# Reading the interface of a minibinder and a receiver domain

The starting design is a 90-residue minibinder that sits against helices and a neighbouring loop of its target, a response regulator receiver domain-containing protein from Reichenbachiella.

Target sequence: MLRKALIVDDEDDIGLMVSRILTKEGLQAEHVNRIAAAKDKVQDGEYQAYLLDLNLPDGTGFDLIPLIRAQSPNARVIVISAHDGVYEMERVAQEKVHTFIKKPFTKSQIIEAIQGLEVQ

Starting binder sequence: MSKLEEASSKLEKRAYVYFYVEEDDPQPESKEEMEAKAKAYMESLGAETPEEVIEVAEKYFSERDLDELFRKAAKESIEELRRVIKEENQ

Here is the predicted structure of the unmutated complex.
Amino acid sequence: MLRKALIVDDEDDIGLMVSRILTKEGLQAEHVNRIAAAKDKVQDGEYQAYLLDLNLPDGTGFDLIPLIRAQSPNARVIVISAHDGVYEMERVAQEKVHTFIKKPFTKSQIIEAIQGLEVQ
Amino acid sequence: MSKLEEASSKLEKRAYVYFYVEEDDPQPESKEEMEAKAKAYMESLGAETPEEVIEVAEKYFSERDLDELFRKAAKESIEELRRVIKEENQ
């Protein structure tokens, strides 16, 4: 059974890039490009990993984390963002994000971030 | 950027995204860099005109094992460019 990941990023080409990397590593990957669509997926699906962009057209990706934790307390949250300022890094620590990846990312960073991910 | 250039760039990027993952190329640092690299990649495959981009991309994707998400994205961008070319020729 394949591990599932949800990618939330408003740049469709980035979503496709990450999706392809994850699929080659044996995961099922789904991509949405806004918070509203991500909330539906969080409610209706089970994902072992969530890869979140922070700046989305309808808000901040940080707002998804409490919802993810309520549905899947043990899911891995990975943040991929162009912004690594003090505010962002404090929120990353507060929300116990598993891995923060600064854009531009490498294939190796994505692969490393999903290492040890368990099938539920 | 014109509608034709945007639709062509979208398809070019879809081919380049597939190449990027296969070849371990570094992620482009900006949208503009990604567009430029995608265009150069398609030119290296012999595609300079929008019609040639379609031909090269169709061949490119037909030779590869695409996951469903990527296959849908590739099909949509090919259809969009084909439509825009038709509109520009009227």
């Amino acid at each position: 059974m394949l591990r599932k990941a949800l990618i939330v990023d408003d740049e469709d080409d980035i979503g496709l890039m990450v999706s392809r990397i994850l699929t080659k590593e044996g995961l099922q990957a789904e991509h949405v490009n806004r918070i509203a669509a991500a909330k539906d997926k969080v409610q209706d699906g089970e994902y072992q990993a969530y890869l979140l962009d922070l700046n989305l057209p309808d808000g901040t990706g940080f707002d998804l984390i409490p919802l993810i934790r309520a549905q899947s307390p043990n899911a891995r949250v990975i943040v991929i963002s162009a912004h690594d300022g003090v505010y962002e890094m404090e929120r990353v620590a507060q929300e116990k994000v598993h891995t923060f990846i600064k854009k531009p990312f490498t294939k190796s960073q994505i692969i490393e971030a999903i290492q040890g991910l368990e099938v539920q | 950027m014109s509608k034709l250039e945007e639709a062509s760039s979208k398809l070019e990027k879809r081919a380049y995204v597939y190449f990027y993952v296969e070849e371990d190329d570094p992620q482009p640092e900006s949208k503009e860099e990604m567009e430029a690299k995608a265009k150069a990649y398609m030119e290296s495959l012999g595609a300079e005109t929008p019609e040639e981009v379609i031909e090269v991309a169709e061949k490119y994707f037909s030779e590869r094992d695409l996951d469903e998400l990527f296959r849908k994205a590739a099909k949509e961008s090919i259809e969009e460019l084909r439509r825009v070319i038709k509109e520009e020729n009227q």

Every structure and every change in binding described here is a computational estimate, not a measurement.

The binder's helix 1 lies along target Asp13, Leu16, Met17, Arg20, Ile21 and Lys24. The loop after it reaches target Pro104, Phe105 and Lys107. Binder helix 2 meets target Asp13 and Met17, while helix 4 covers target Leu16. All edits are to the binder, and each design is built on and compared with the best design so far.

## The charged end of helix 1

Glu22Trp leaves the binder's predicted hold on the target about as it was. The glutamate forms salt bridges with target Arg20 and Lys24, whereas the tryptophan rests against Lys24. Either the new packing compensates or the bridges are worth little. The edit is not kept.

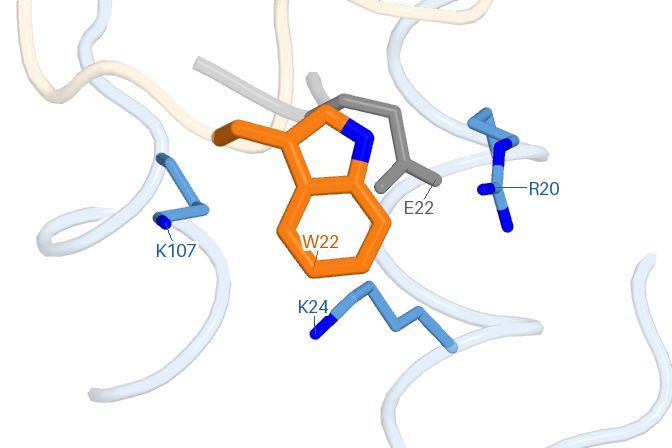
Glu22Trp beside target Arg20, Lys24 and Lys107, with the old side chain gray, the new one orange and target residues blue. Throughout, dashed lines are the polar contacts of just the one model drawn; some don't hold up in repeat predictions, and the text doesn't count them.

Predicted binding by the Glu22Lys variant resembles that of the starting design. Reversing the charge removes the salt bridges and leaves only a glancing contact with target Lys107. This suggests that the bridges add little, as is common for ion pairs that compete with water. Glu22 stays.

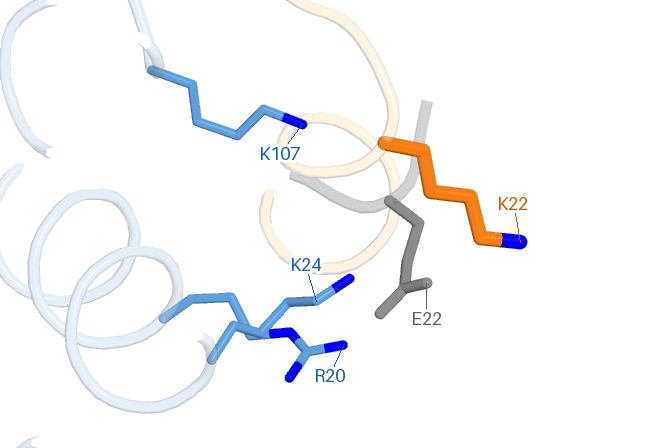
Glu22Lys with target Arg20, Lys24 and Lys107.

## The nonpolar patch at target Leu16 and Met17

The computed outcome of Phe70Ala is a loss of binding. The phenylalanine, on helix 4, lies against target Leu16, and alanine's methyl group probably leaves that leucine poorly covered. The variant cannot be placed reliably on the target, so its contacts are unknown.

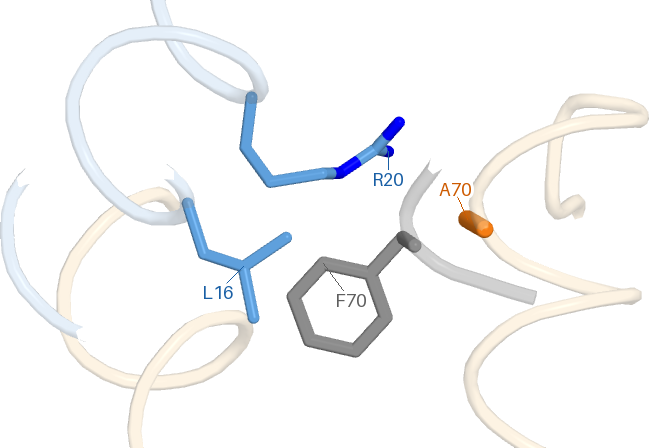
Phe70Ala with target Leu16 and Arg20.

For Tyr20Glu/Met34Asp, predicted binding is down. Binder Tyr20 on helix 1 and Met34 on helix 2 both contact target Met17, and Met34 also meets target Asp13. The variant has no dependable bound structure. Carboxylates plausibly suit neither a nonpolar methionine nor a nearby aspartate, but the effects of the two edits cannot be separated.

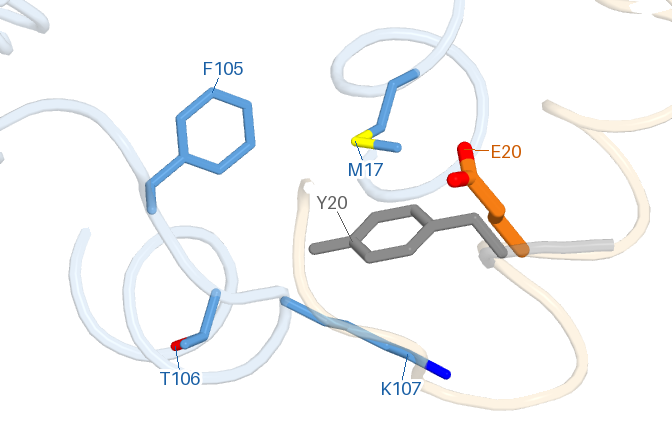
Tyr20Glu with target Met17, Phe105, Thr106 and Lys107.

Next comes Met34Lys, which diminishes modelled binding. Lysine could in principle pair with target Asp13, but it also brings a charge to where methionine packs against target Met17. Lost nonpolar packing is a reasonable inference, although the variant's position on the target is uncertain.

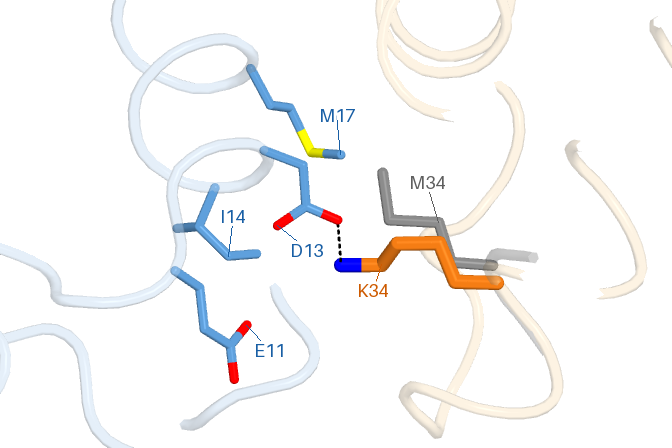
Met34Lys with target Glu11, Asp13, Ile14 and Met17.

The predicted affinity with Tyr20Leu exceeds that of the starting design. Leucine only grazes target Met17, where tyrosine packs against it. Elsewhere, binder Asp65 gains a backbone hydrogen bond with target Arg20, and binder Val17 loses its packing against target Leu16. The smaller side chain may let the binder settle differently, since the local contact does not explain the gain. Tyr20Leu is carried forward.

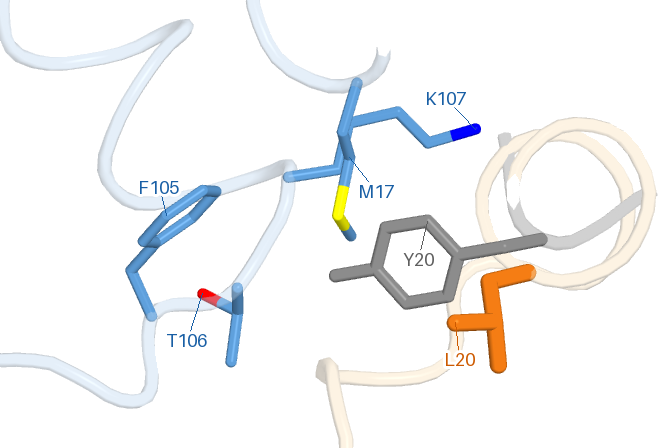
Tyr20Leu with target Met17, Phe105, Thr106 and Lys107.

## Helices 1 and 4 along the target helix

Tyr18Glu/Ser77Arg leaves the predicted hold looser than in the best design so far. On helix 1, Tyr18 packs against target Arg20 and hydrogen-bonds to it; glutamate keeps the packing and forms a salt bridge. Position 77, on helix 4, has no lasting target contact before or after. Binder Val21 loses its packing against target Met17, and binder Glu22 loses its salt bridges. Neither edit is isolated, but a new ion pair evidently does not guarantee a predicted gain.

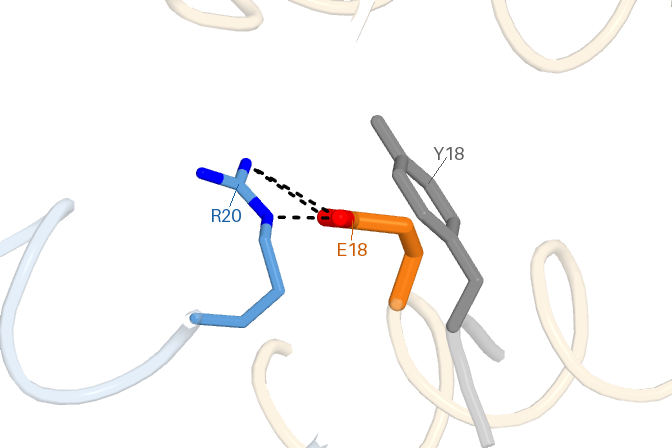
Tyr18Glu with target Arg20.

Computed binding by the Leu66Glu/Leu69Thr variant trails that of the best design so far. Before and after, binder loop position 66 brushes target Arg20, and position 69 on helix 4 brushes target Leu16 and Ser19. These contacts do not explain the loss. The leucines might instead support the binder's own fold.

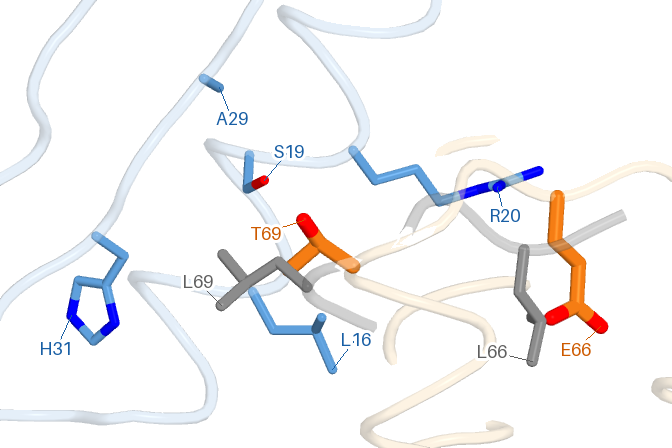
Leu66Glu/Leu69Thr with target Leu16, Ser19, Arg20, Ala29 and His31.

The predicted outcome of Lys13Arg/Phe70Met is a gain in binding. On helix 1, arginine keeps lysine's packing and salt bridge with target Asp13, while methionine takes over the ring's contact with target Leu16. Binder Val17 regains target Leu16, and binder Gln27 now reaches target Lys103. Arginine's broad charged group or methionine's flexibility may improve the fit, but neither can be credited alone. Both edits are carried forward.

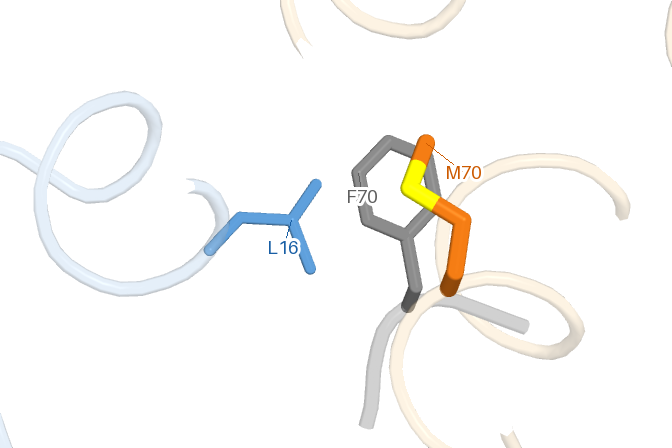
Phe70Met with target Leu16.

## Facing the target from Lys103 to Ser108

For Gln27Glu, predicted binding is essentially flat. This binder loop residue keeps its packing against target Ile14, Pro104 and Phe105, and its backbone still pairs with that of Phe105. It exchanges target Lys103 for Met17 and loses the side-chain hydrogen bond to the Phe105 backbone. The retained contacts appear to matter more than the amide. Gln27 stays.

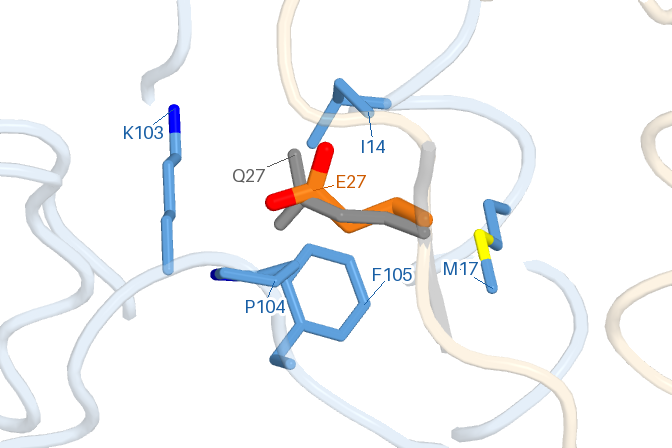
Gln27Glu with target Ile14, Met17, Lys103, Pro104 and Phe105.

Now consider Val21Trp. Modelled binding is greatly diminished by it. On helix 1, valine nestles among target Met17, Arg20 and Ile21. Tryptophan keeps the latter two and the backbone hydrogen bond with target Lys107, but leaves Met17 and spreads onto target Lys24 and Lys107. Binder Glu22 also loses its salt bridges. The large ring probably does not fit the space valine occupies, even though it reaches new neighbours.

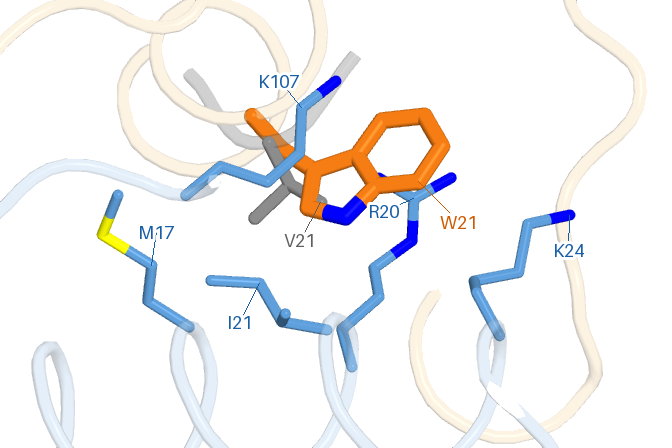
Val21Trp with target Met17, Arg20, Ile21, Lys24 and Lys107.

Asp24Tyr leaves the predicted hold looser. In the loop after helix 1, aspartate packs against target Lys107 and hydrogen-bonds to its backbone and to target Ser108. Tyrosine makes no persistent target contact, and binder Gln27 and Asp67 lose their packing against target Lys103 and Thr23, respectively. A short carboxylate is well suited to accepting hydrogen bonds from backbone amides and hydroxyls, a role the ring apparently cannot fill.

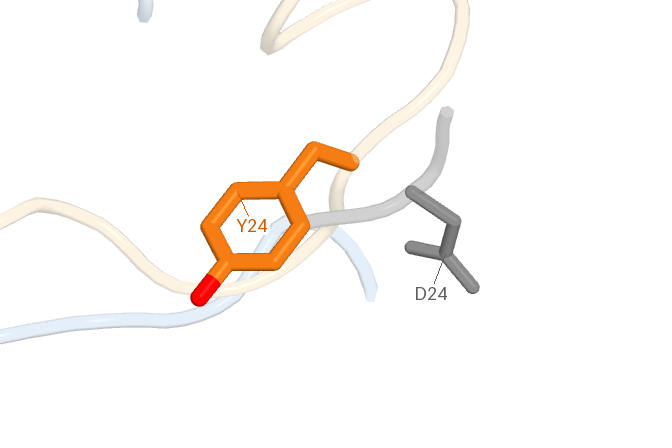
Asp24Tyr, with the old binder laid onto the new pose and no target residue near enough to draw.

Predicted binding by the Asp24Glu/Leu69Lys variant falls far behind that of the best design so far. Glutamate retains the charge and the packing against target Lys107, but loses the hydrogen bonds. Lys69 packs against target Ser19, where leucine lightly touches target Leu16, Ser19 and Ala29. Glutamate's extra methylene may misplace the carboxylate, though the lysine may also contribute to the loss.

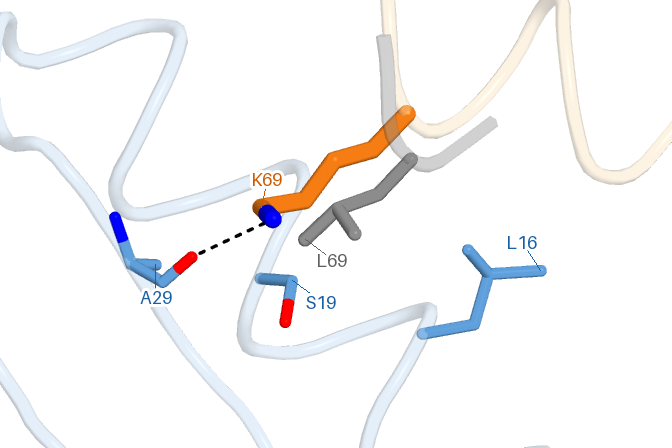
Leu69Lys with target Leu16, Ser19 and Ala29.

## The central patch and its flanking loops

The computed outcome of Met70Ser is a loss of binding. Methionine packs against target Leu16, whereas serine only skims Leu16 and Arg20, and binder Glu22 loses its salt bridges. Together with the alanine result, this suggests that position 70 needs a sizeable nonpolar side chain.

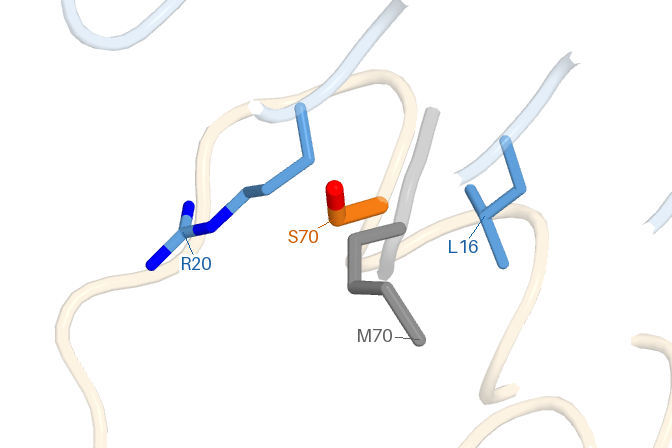
Met70Ser with target Leu16 and Arg20.

For Asp24Leu, predicted binding is sharply down. Leucine resembles aspartate in shape, but its side chain cannot hydrogen-bond, and it finds no stable target contact. Binder Asp25 takes over the contacts with target Lys107, while binder Gln27 loses a hydrogen bond to the target's Phe105 backbone. The loop seems to rearrange without recovering what Asp24 provides.

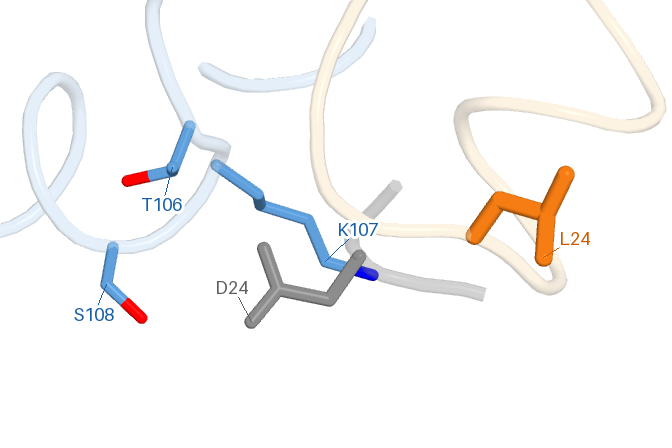
Asp24Leu with target Thr106, Lys107 and Ser108.

The next design is Asp65Asn/Leu66Phe, and its modelled binding is diminished. In the loop before helix 4, position 65 loses its backbone hydrogen bond with target Arg20, while position 66 remains in only slight contact with that arginine. A shifted loop or the removal of negative charge near the arginine could be responsible, but neither edit is tested alone.

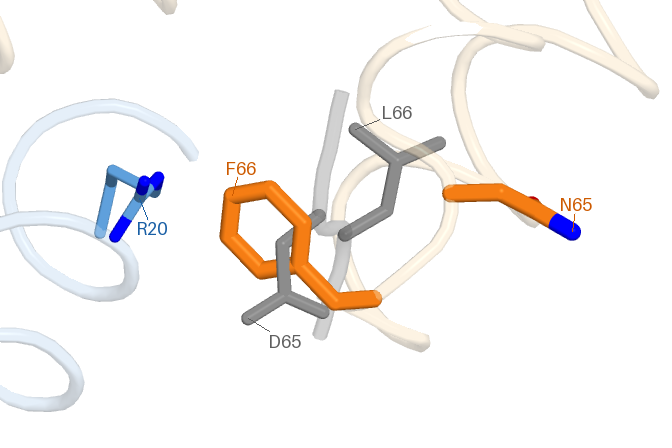
Asp65Asn/Leu66Phe with target Arg20, the old binder laid onto the new pose.

The predicted affinity with Val17Lys falls far below that of the best design so far. This helix 1 valine sits against target Leu16 and Met17. No trustworthy bound structure emerges for the variant, but burying a long, charged side chain on this nonpolar patch is likely to be costly.

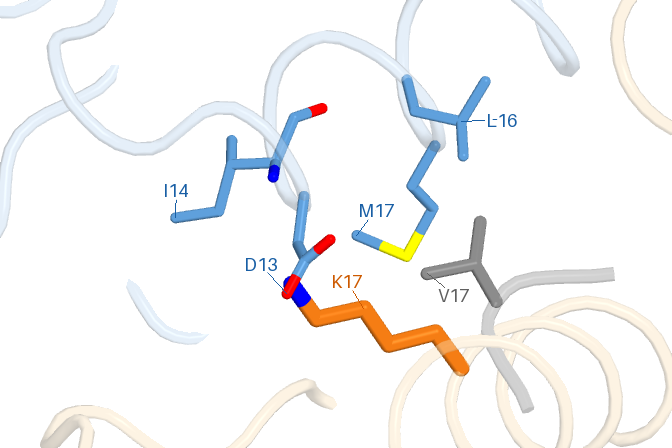
Val17Lys with target Asp13, Ile14, Leu16 and Met17.

Asp25Leu leaves the predicted hold tighter. In the loop after helix 1, aspartate just reaches target Met17; leucine also grazes target Phe105 and Thr106. Neighbouring binder Pro26 gains packing against target Pro104 and Thr106. In exchange, binder Leu20 loses contact with target Met17, and binder Gln27 loses target Lys103 and its backbone pairing with Phe105. The benefit may come from reseating the loop, since the leucine's own contacts are light. The edit is kept.

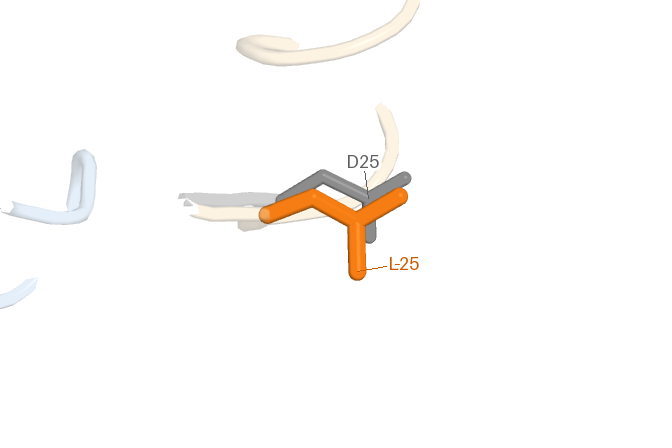
Asp25Leu, with no target residue near enough to draw.

## The interface as a whole

The best design overall carries Lys13Arg/Tyr20Leu/Asp25Leu/Phe70Met and is predicted to bind far better than the starting design.

Final binder sequence: MSKLEEASSKLERRAYVYFLVEEDLPQPESKEEMEAKAKAYMESLGAETPEEVIEVAEKYFSERDLDELMRKAAKESIEELRRVIKEENQ

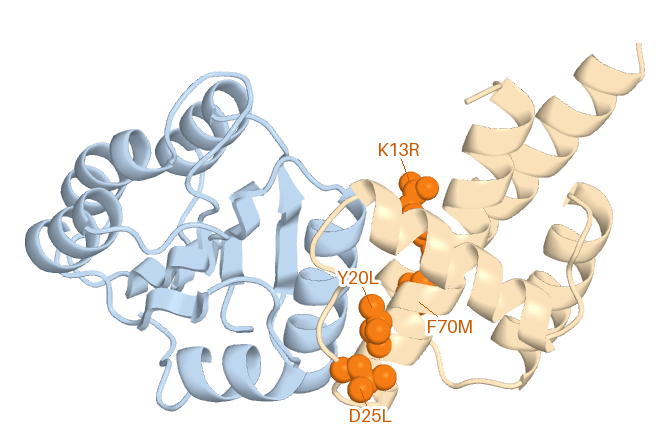
The final complex, with the target pale blue, the binder pale orange and side chains that differ from the start as orange spheres.

The predictions favor nonpolar cover for target Leu16, Met17 and Ile21: compact valines at binder positions 17 and 21, and a larger side chain such as methionine at 70. They also favor keeping binder Met34, and prefer leucine to tyrosine at 20 and to aspartate at 25.

Among polar contacts, they most clearly favor binder Asp24, which hydrogen-bonds to target Lys107 and Ser108. The best design also pairs binder Arg13 and Arg14 with target Asp13, surrounds target Arg20 with binder Tyr18, Asp65 and Asp67, and lays binder Pro26 and Gln27 against the target loop around Pro104, though the individual worth of these contacts is not established. Binder position 22 tolerates tryptophan or lysine, and 27 tolerates glutamate.

In the binder, the predictions argue against lysine at 17 or 34, a bulky ring at 21, a small side chain at 70 and replacing the aspartate at 24.